# Fitting a nanobody to an acidic helical surface of Alr0964

A patch of leucines ringed by acids and glutamines sets a binder an awkward chemical problem. Covering the leucines releases water favorably, but each polar group buried alongside them needs a new partner to replace the water it loses. The cyanobacterial protein Alr0964 presents such a site, spread over two helices and the loop between them. Because the structures and outcomes here are computed rather than measured, read every effect on binding as a prediction.

Target sequence: MEPDKLIQAFTQVVRNQDYVFSPEAIVAIPELLNELAQLETQPPDLFAEAIRQWYLDYEDVRDAVLIEEREIEKVSKSKPEIQENTQENRYRVVQDELKRLQETKTSNNQTKQP

Starting nanobody (VHH): EVQLLESGGGEVQPGGSLRLSCAASGFTFRLSPMSWYRQAPGKQREWVSTILRSGFAIYAESVKGRFTISRDNAKNTLYLQMSSLRAEDTAVYYCAKAVIIEIGGETVLKIYWGQGTLVTVKP

The two are predicted to dock like this:
């Protein structure tokens, strides 16, 4: 699938489906963020591939992204005037959502830890 | 400290081949994305290719199908196999590694470069 669709799908999963991220996945977010920052000036294919390689180890995240990619493809075909390409800096948005998710899960752990 | 040392440049006829090498030290090579850039006389440095830790690689359109980036993690060495060379490929070629550095609470991207190795494609 297109690199932009993978990035968009992953962003939506991070934004809307925090429950698919296991504690092990949350702990691994800083490594992903560090790699993505190194790739910001690189073509989107590398950015998308780094994300894909990261979530391959986390089945619930992987499955959610695949489903979301399918949904994005359906919308693109039924509504060709696509706004997501003109509205977002996808590189910054996905990194911001990952940081928010990590902060949210860390705050929840602090309030629930014995 | 990141250290990068390029080698393998030289003069070659059009249509010829060269293999560039970059010896790397001062970081965990096998975990790092690595890149080649080049700079022709009077031009800005331009991206050539990047390879991820997984071996996944992409190329600038101008070199796609002619250049192959590769890595040997056991030797901490990055390679660029150049084939079907053209006059426009004449440039100093640089090995590059991006590093994220925190300074005063801010994140800064720093790119480390080698000294470069000159490739000249002659008639």
């Amino acid at each position: 699938m297109e690199p932009d669709k993978l990035i968009q799908a992953f962003t939506q999963v991070v934004r809307n489906q925090d429950y698919v991220f296991s504690p092990e996945a949350i702990v691994a977010i800083p490594e992903l963020l560090n790699e993505l920052a190194q790739l910001e000036t690189q073509p989107p294919d590398l950015f998308a591939e780094a994300i894909r390689q990261w979530y391959l180890d986390y089945e619930d995240v992987r499955d959610a992204v695949l489903i979301e990619e399918r949904e994005i493809e359906k919308v693109s075909k039924s509504k060709p005037e696509i706004q997501e390409n003109t509205q977002e800096n996808r590189y910054r948005v996905v990194q911001d959502e990952l940081k928010r998710l990590q902060e949210t899960k860390t705050s929840n752990n602090q309030t629930k830890q014995p | 400290e990141v250290q990068l040392l390029e080698s393998g440049g030289g003069e070659v006829q059009p249509g010829g081949s060269l293999r560039l090498s970059c010896a790397a030290s001062g970081f965990t090579f096998r975990l790092s994305p690595m890149s080649w850039y080049r700079q022709a006389p009077g031009k800005q440095r331009e991206w050539v290719s990047t390879i991820l830790r997984s071996g996944f690689a992409i190329y600038a359109e101008s070199v796609k199908g002619r250049f192959t980036i590769s890595r040997d993690n056991a030797k901490n060495t990055l390679y660029l196999q150049m084939s079907s060379l053209r006059a426009e490929d004449t440039a100093v070629y640089y090995c590059a590694k991006a590093v994220i550095i925190e300074i005063g609470g801010e994140t800064v991207l720093k790119i480390y470069w080698g000294q470069g190795t000159l490739v000249t494609v002659k008639p």

Residues are numbered sequentially along each chain, without an antibody numbering scheme. In the starting model, the binder's Pro33, in the CDR1 loop, rests on target Leu39. From CDR2, Leu52, Phe56 and Ile58 gather around target Leu46, while Arg53 pairs with target Glu31. The binder's Tyr37, Trp47 and Thr50 hydrogen-bond to target Gln42, and its CDR3 residues Lys97, Ala98 and Ile100 meet target Gln38.

Each trial makes substitutions in the best design so far, called the parent, and is compared with it.

## Trial 1: L109V

Shortening Leu109 in CDR3 to valine leaves predicted affinity about the same. The leucine only grazes target Ala37 and Gln38, and the valine makes similarly faint contact with Ala37 and Glu40, so there is probably little packing to lose. Binder Ser32 gains a hydrogen bond to target Gln38 without evident benefit. The parent stays.

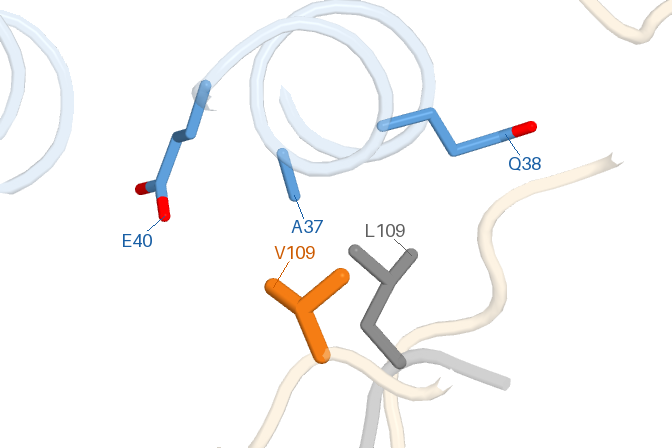
L109V beside target Ala37, Gln38 and Glu40, with the old side chain gray, the new one orange and target residues blue. Only one of the repeated predictions is pictured each time, with dashes for its possible hydrogen bonds; only those that persist from model to model count as bonds in the text.

## Trial 2: P33S

With serine in place of Pro33 in CDR1, the design scores far below the parent. The proline ring lies against target Leu39, whereas the serine variant cannot be placed reliably on the target. Serine offers less nonpolar surface and frees the backbone, and either change could be responsible. Proline is kept.

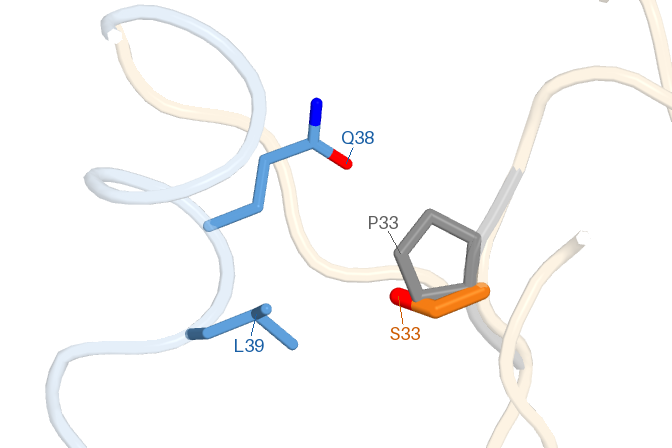
P33S laid onto the parent's pose, with target Gln38 and Leu39.

## Trial 3: A98T and L109I

Changing Ala98 to threonine and Leu109 to isoleucine, both in CDR3, lowers predicted affinity. In the parent, Ala98 sits against target Gln38 and Leu109 brushes Ala37 and Gln38. Both new side chains branch next to the backbone, which might hinder the loop's fit, but the variant has no trustworthy pose and the effects cannot be separated. Neither substitution is kept.

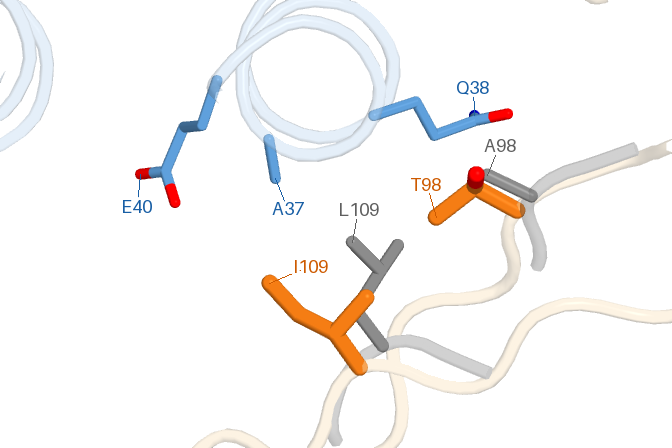
A98T and L109I with target Ala37, Gln38 and Glu40.

## Trial 4: L52R

The variant with arginine for Leu52 in CDR2 is predicted to bind far more weakly. Leucine covers target Leu39, Leu46 and Glu49, and with arginine the binding geometry becomes uncertain. A positive charge may look attractive near a glutamate, but this position also faces the target's leucines, where burying a charge is probably costly. Leu52 stays.

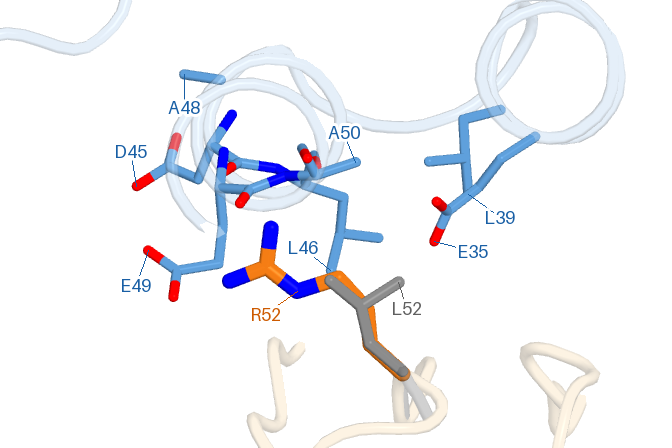
L52R laid onto the parent's pose, among target Glu35, Leu39, Asp45, Leu46, Ala48, Glu49 and Ala50.

## Trial 5: I58A

Trimming Ile58 in CDR2 to alanine gives a much higher predicted affinity. Isoleucine touches target Pro43, Asp45 and Leu46, while alanine keeps only the contact with Leu46. A contact is not always a benefit: the branched side chain may crowd this corner or shield the Asp45 carboxylate from water. The I58A variant becomes the parent.

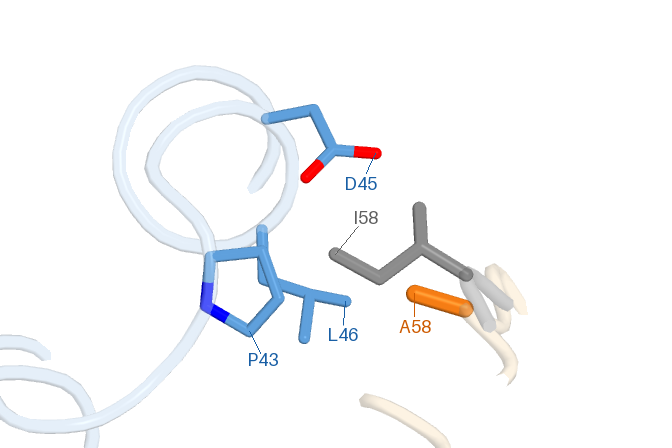
I58A with target Pro43, Asp45 and Leu46.

## Trial 6: P33N and A98Y

Asparagine for Pro33 in CDR1, combined with tyrosine for Ala98 in CDR3, scores far below the parent. In this parent, Pro33 nestles against target Glu35, Gln38 and Leu39, and Ala98 also meets Gln38. The variant yields no dependable arrangement. Losing proline could be enough, judging from P33S, though the bulky tyrosine may contribute. Both are dropped.

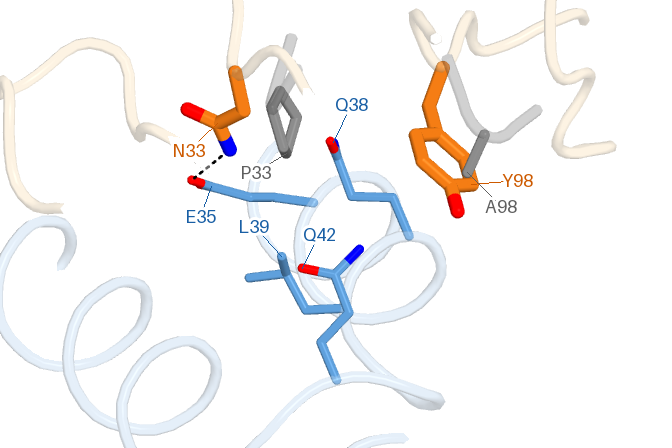
P33N and A98Y with target Glu35, Gln38, Leu39 and Gln42.

## Trial 7: F56E

Predicted affinity is far lower when glutamate replaces Phe56 in CDR2. The aromatic ring lies across target Leu46 and Glu49. Glutamate still touches Glu49, but it gives up Leu46 and brings like charges together. Lost nonpolar packing and repulsion probably both count, and the parent keeps phenylalanine.

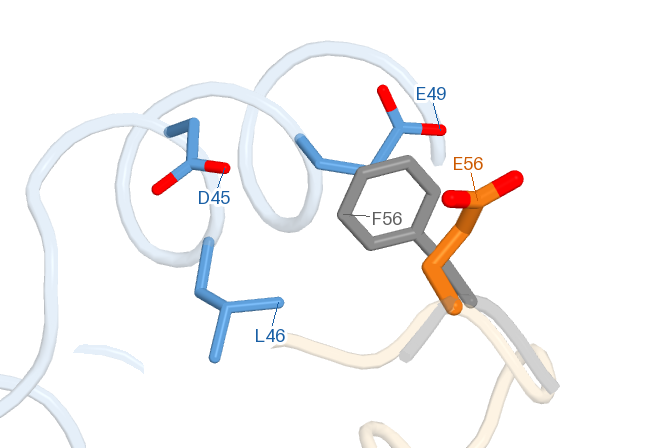
F56E with target Asp45, Leu46 and Glu49.

## Trial 8: S54R

Exchanging Ser54 in CDR2 for arginine produces a design predicted to bind more weakly. Arginine preserves serine's contact with target Gln53 and adds a salt bridge to Asp57. Elsewhere, binder Leu109 settles against target Ala37 and Gln38, but binder Lys97 loses its hydrogen bond to Gln38. Salt bridges at an interface's edge compete with water, so this one may be too weak to offset the rearrangement. Serine stays.

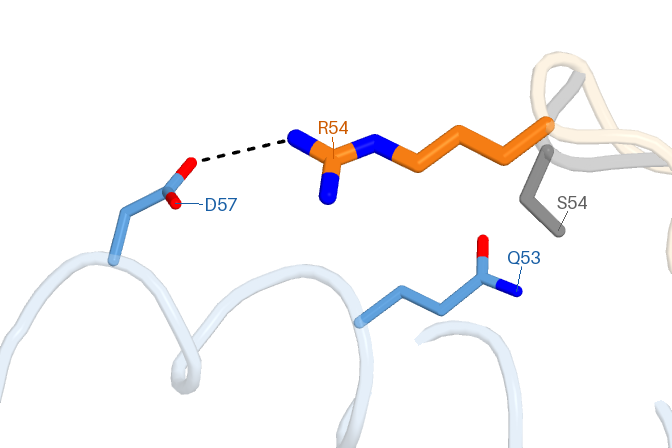
S54R with target Gln53 and Asp57.

## Trial 9: L109I

On its own, isoleucine for Leu109 in CDR3 scores below the parent. Leucine skims target Ala37, Gln38 and Thr41, whereas isoleucine leans on Glu40. These contacts do not explain the loss, and branching alone is a poor explanation because valine is neutral in trial 1. Leucine is retained.

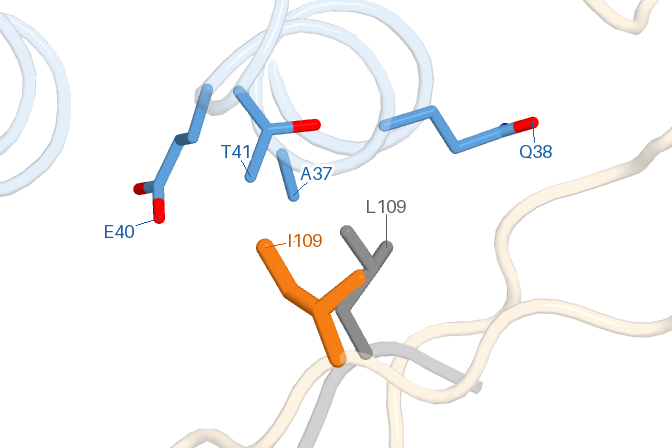
L109I with target Ala37, Gln38, Glu40 and Thr41.

## Trial 10: T107P

Putting proline in place of Thr107 in CDR3 lowers predicted affinity. Neither residue has a consistent contact with the target, so the interface offers no direct explanation. Proline restricts the backbone and removes its amide hydrogen, which may alter the loop's shape. The parent is unchanged.

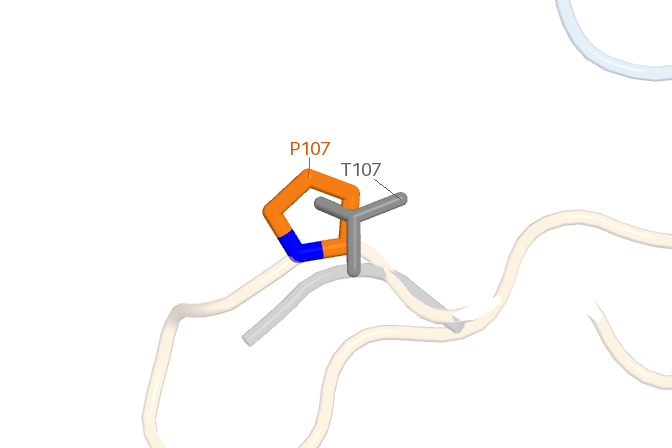
T107P, with no target residue close enough to be drawn.

## Trial 11: F56L and A98L

With leucines replacing Phe56 in CDR2 and Ala98 in CDR3, the binder is predicted to bind far more weakly. The original residues meet target Leu46 and Glu49, and target Gln38, respectively. The new model is too uncertain to assign contacts. Leucine may be a poor stand-in for a flat ring, or too large for alanine's space, or both. Neither substitution goes forward.

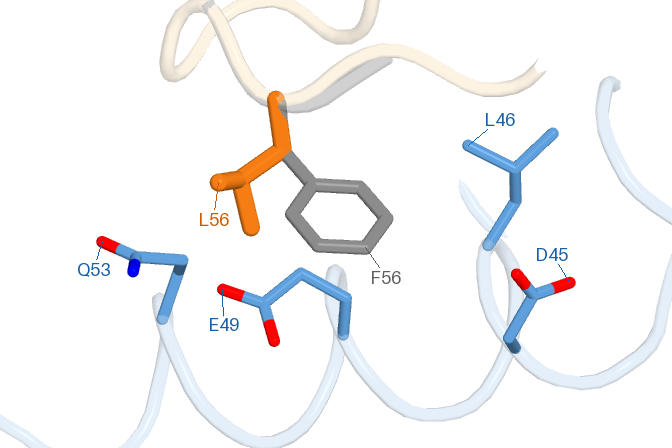
F56L laid onto the parent's pose, with target Asp45, Leu46, Glu49 and Gln53.

## Trial 12: I100P

Proline in place of Ile100 in CDR3 scores above the parent. It rests on target Ala37 and Gln38 just as isoleucine does, and binder Ser32 gains a hydrogen bond to Gln38. That bond also appears in the neutral trial 1, so it is unlikely to be the whole reason. Proline may hold the loop in a shape suited to binding, and the contrast with T107P shows how much its effect depends on position. I100P joins I58A in the parent.

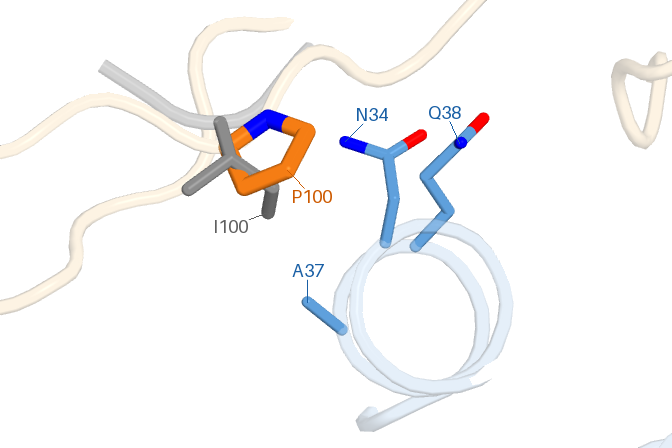
I100P with target Asn34, Ala37 and Gln38.

## Trial 13: K97L

Replacing Lys97 in CDR3 with leucine gives a lower predicted affinity. Lysine donates a hydrogen bond to target Gln38, while leucine has no side-chain donor and scarcely reaches it. Binder Ser32 also loses its bond to Gln38, although Pro100 gains contact with target Asn34. The glutamine appears to need polar partners, and Lys97 stays.

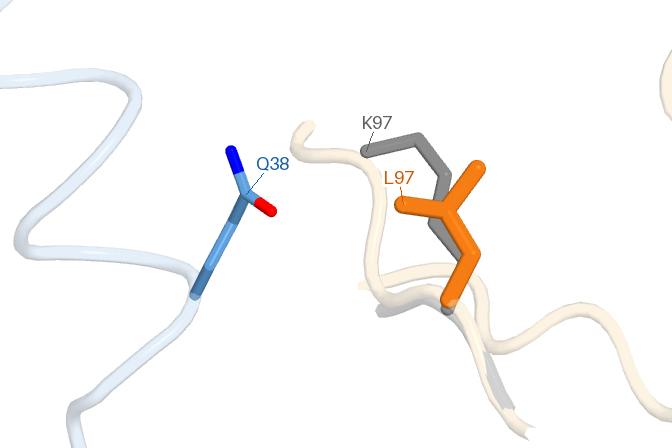
K97L with target Gln38.

## Trial 14: R53K and A58S

Lysine for Arg53 and serine for Ala58, both in CDR2, yield a design predicted to bind more tightly. Arginine's salt bridge to target Glu31 gives way to a glancing contact between lysine and target Glu35. Serine keeps alanine's contact with target Leu46 and adds a hydrogen bond to Asp45, while binder Tyr37 regains its bond to target Gln42.

A small side chain that can also partner a carboxylate is a plausible source of the gain, but neither substitution is tested alone, so the credit belongs to the pair. Both enter the parent.

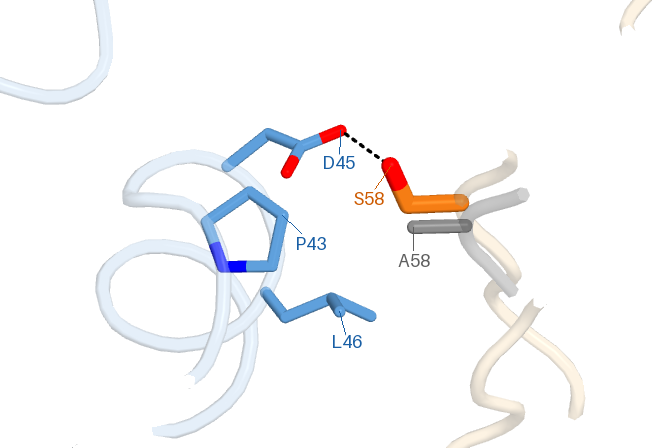
A58S with target Pro43, Asp45 and Leu46.

## Trial 15: K97Y and P100T

Predicted affinity is lower with tyrosine for Lys97 and threonine for Pro100 in CDR3. Tyrosine loses lysine's hydrogen bond to target Gln38 and finds no lasting partner. Threonine leaves proline's place on target Ala37 and Gln38 for Asn34, making hydrogen bonds there that include a backbone bond.

The changes spread. Binder Pro33 trades target Leu39 for Glu35, and binder Trp47 gains packing against target Gln42 and Leu46, while Gln42 loses its bond from binder Tyr37 and its packing with Thr50. The new contacts apparently fail to repay the lost ones, though the cost cannot be assigned to either substitution. The parent stands.

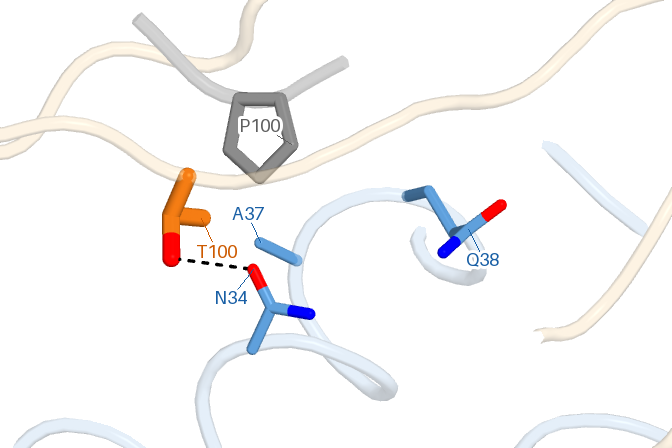
P100T with target Asn34, Ala37 and Gln38.

## Trial 16: S58R

The variant carrying arginine for Ser58 in CDR2 scores below the parent. Arginine replaces serine's hydrogen bond to target Asp45 with a salt bridge and lies against both Asp45 and Leu46, but binder Tyr37 loses its bond to target Gln42. Taken with the isoleucine result, this suggests that small size matters more here than opposite charge. Serine is kept.

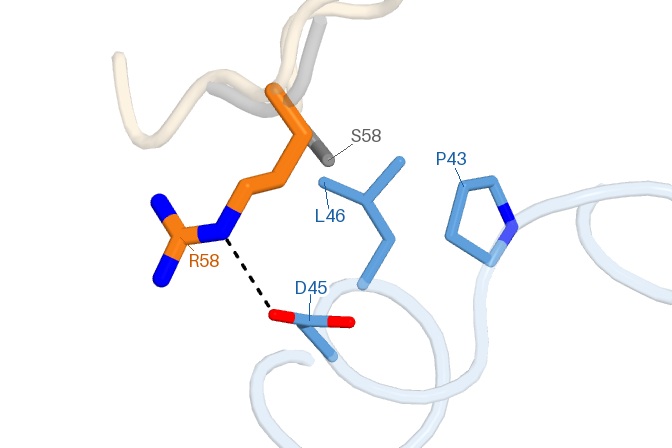
S58R with target Pro43, Asp45 and Leu46.

## Trial 17: S35P

Swapping Ser35 in CDR1 for proline leaves predicted affinity essentially unchanged. Both residues make only marginal contact with target Gln42. Binder Leu109 gains packing on target Ala37 while binder Thr50 loses packing on Gln42, shifts that may be minor or may cancel. The substitution is not carried forward.

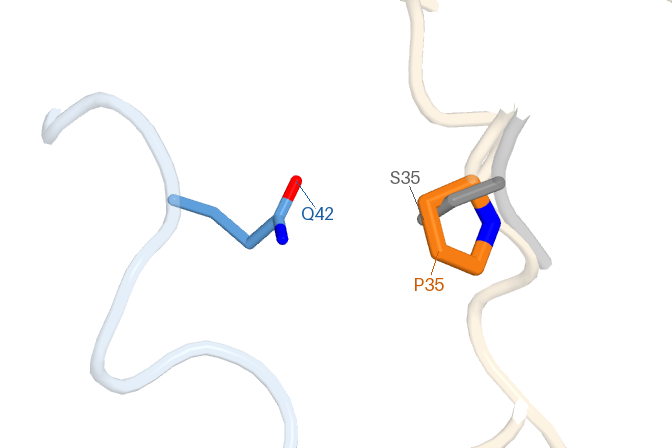
S35P with target Gln42.

## The resulting design: R53K, I58S and I100P

The best design is the one from trial 14. Its predicted affinity is far higher than that of the start, and its interface is modeled with confidence.

Final sequence: EVQLLESGGGEVQPGGSLRLSCAASGFTFRLSPMSWYRQAPGKQREWVSTILKSGFASYAESVKGRFTISRDNAKNTLYLQMSSLRAEDTAVYYCAKAVPIEIGGETVLKIYWGQGTLVTVKP

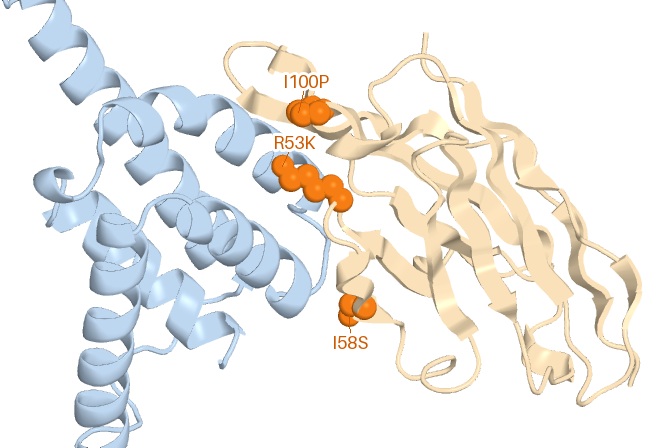
The whole final complex, with the target pale blue, the binder pale orange and the side chains changed by R53K, I58S and I100P as orange spheres.

## What this target wants from a binder

The predictions favor nonpolar cover for target Leu39 and Leu46, supplied by the binder's Pro33, Leu52 and aromatic Phe56. Around that core they favor hydrogen-bond partners for the target's glutamines: binder Tyr37, Trp47 and Thr50 for Gln42, and binder Lys97 for Gln38. Binder position 58 does best with a small side chain, with serine able to reach target Asp45, and position 100 favors proline against target Ala37 and Gln38. Alanine remains the cautious choice at binder position 98, although larger residues there are tested only alongside other substitutions.

The predictions argue against polar or charged replacements in the nonpolar core, including an acid facing target Glu49. They also disfavor bulk at binder position 58, loss of the hydrogen bond from 97, proline at 107 and isoleucine at 109. Acidic as the target is, arginine at binder position 52, 54 or 58 lowers predicted affinity, even where it forms a salt bridge. On this surface, the models favor close fit and preserved hydrogen bonds over added positive charge.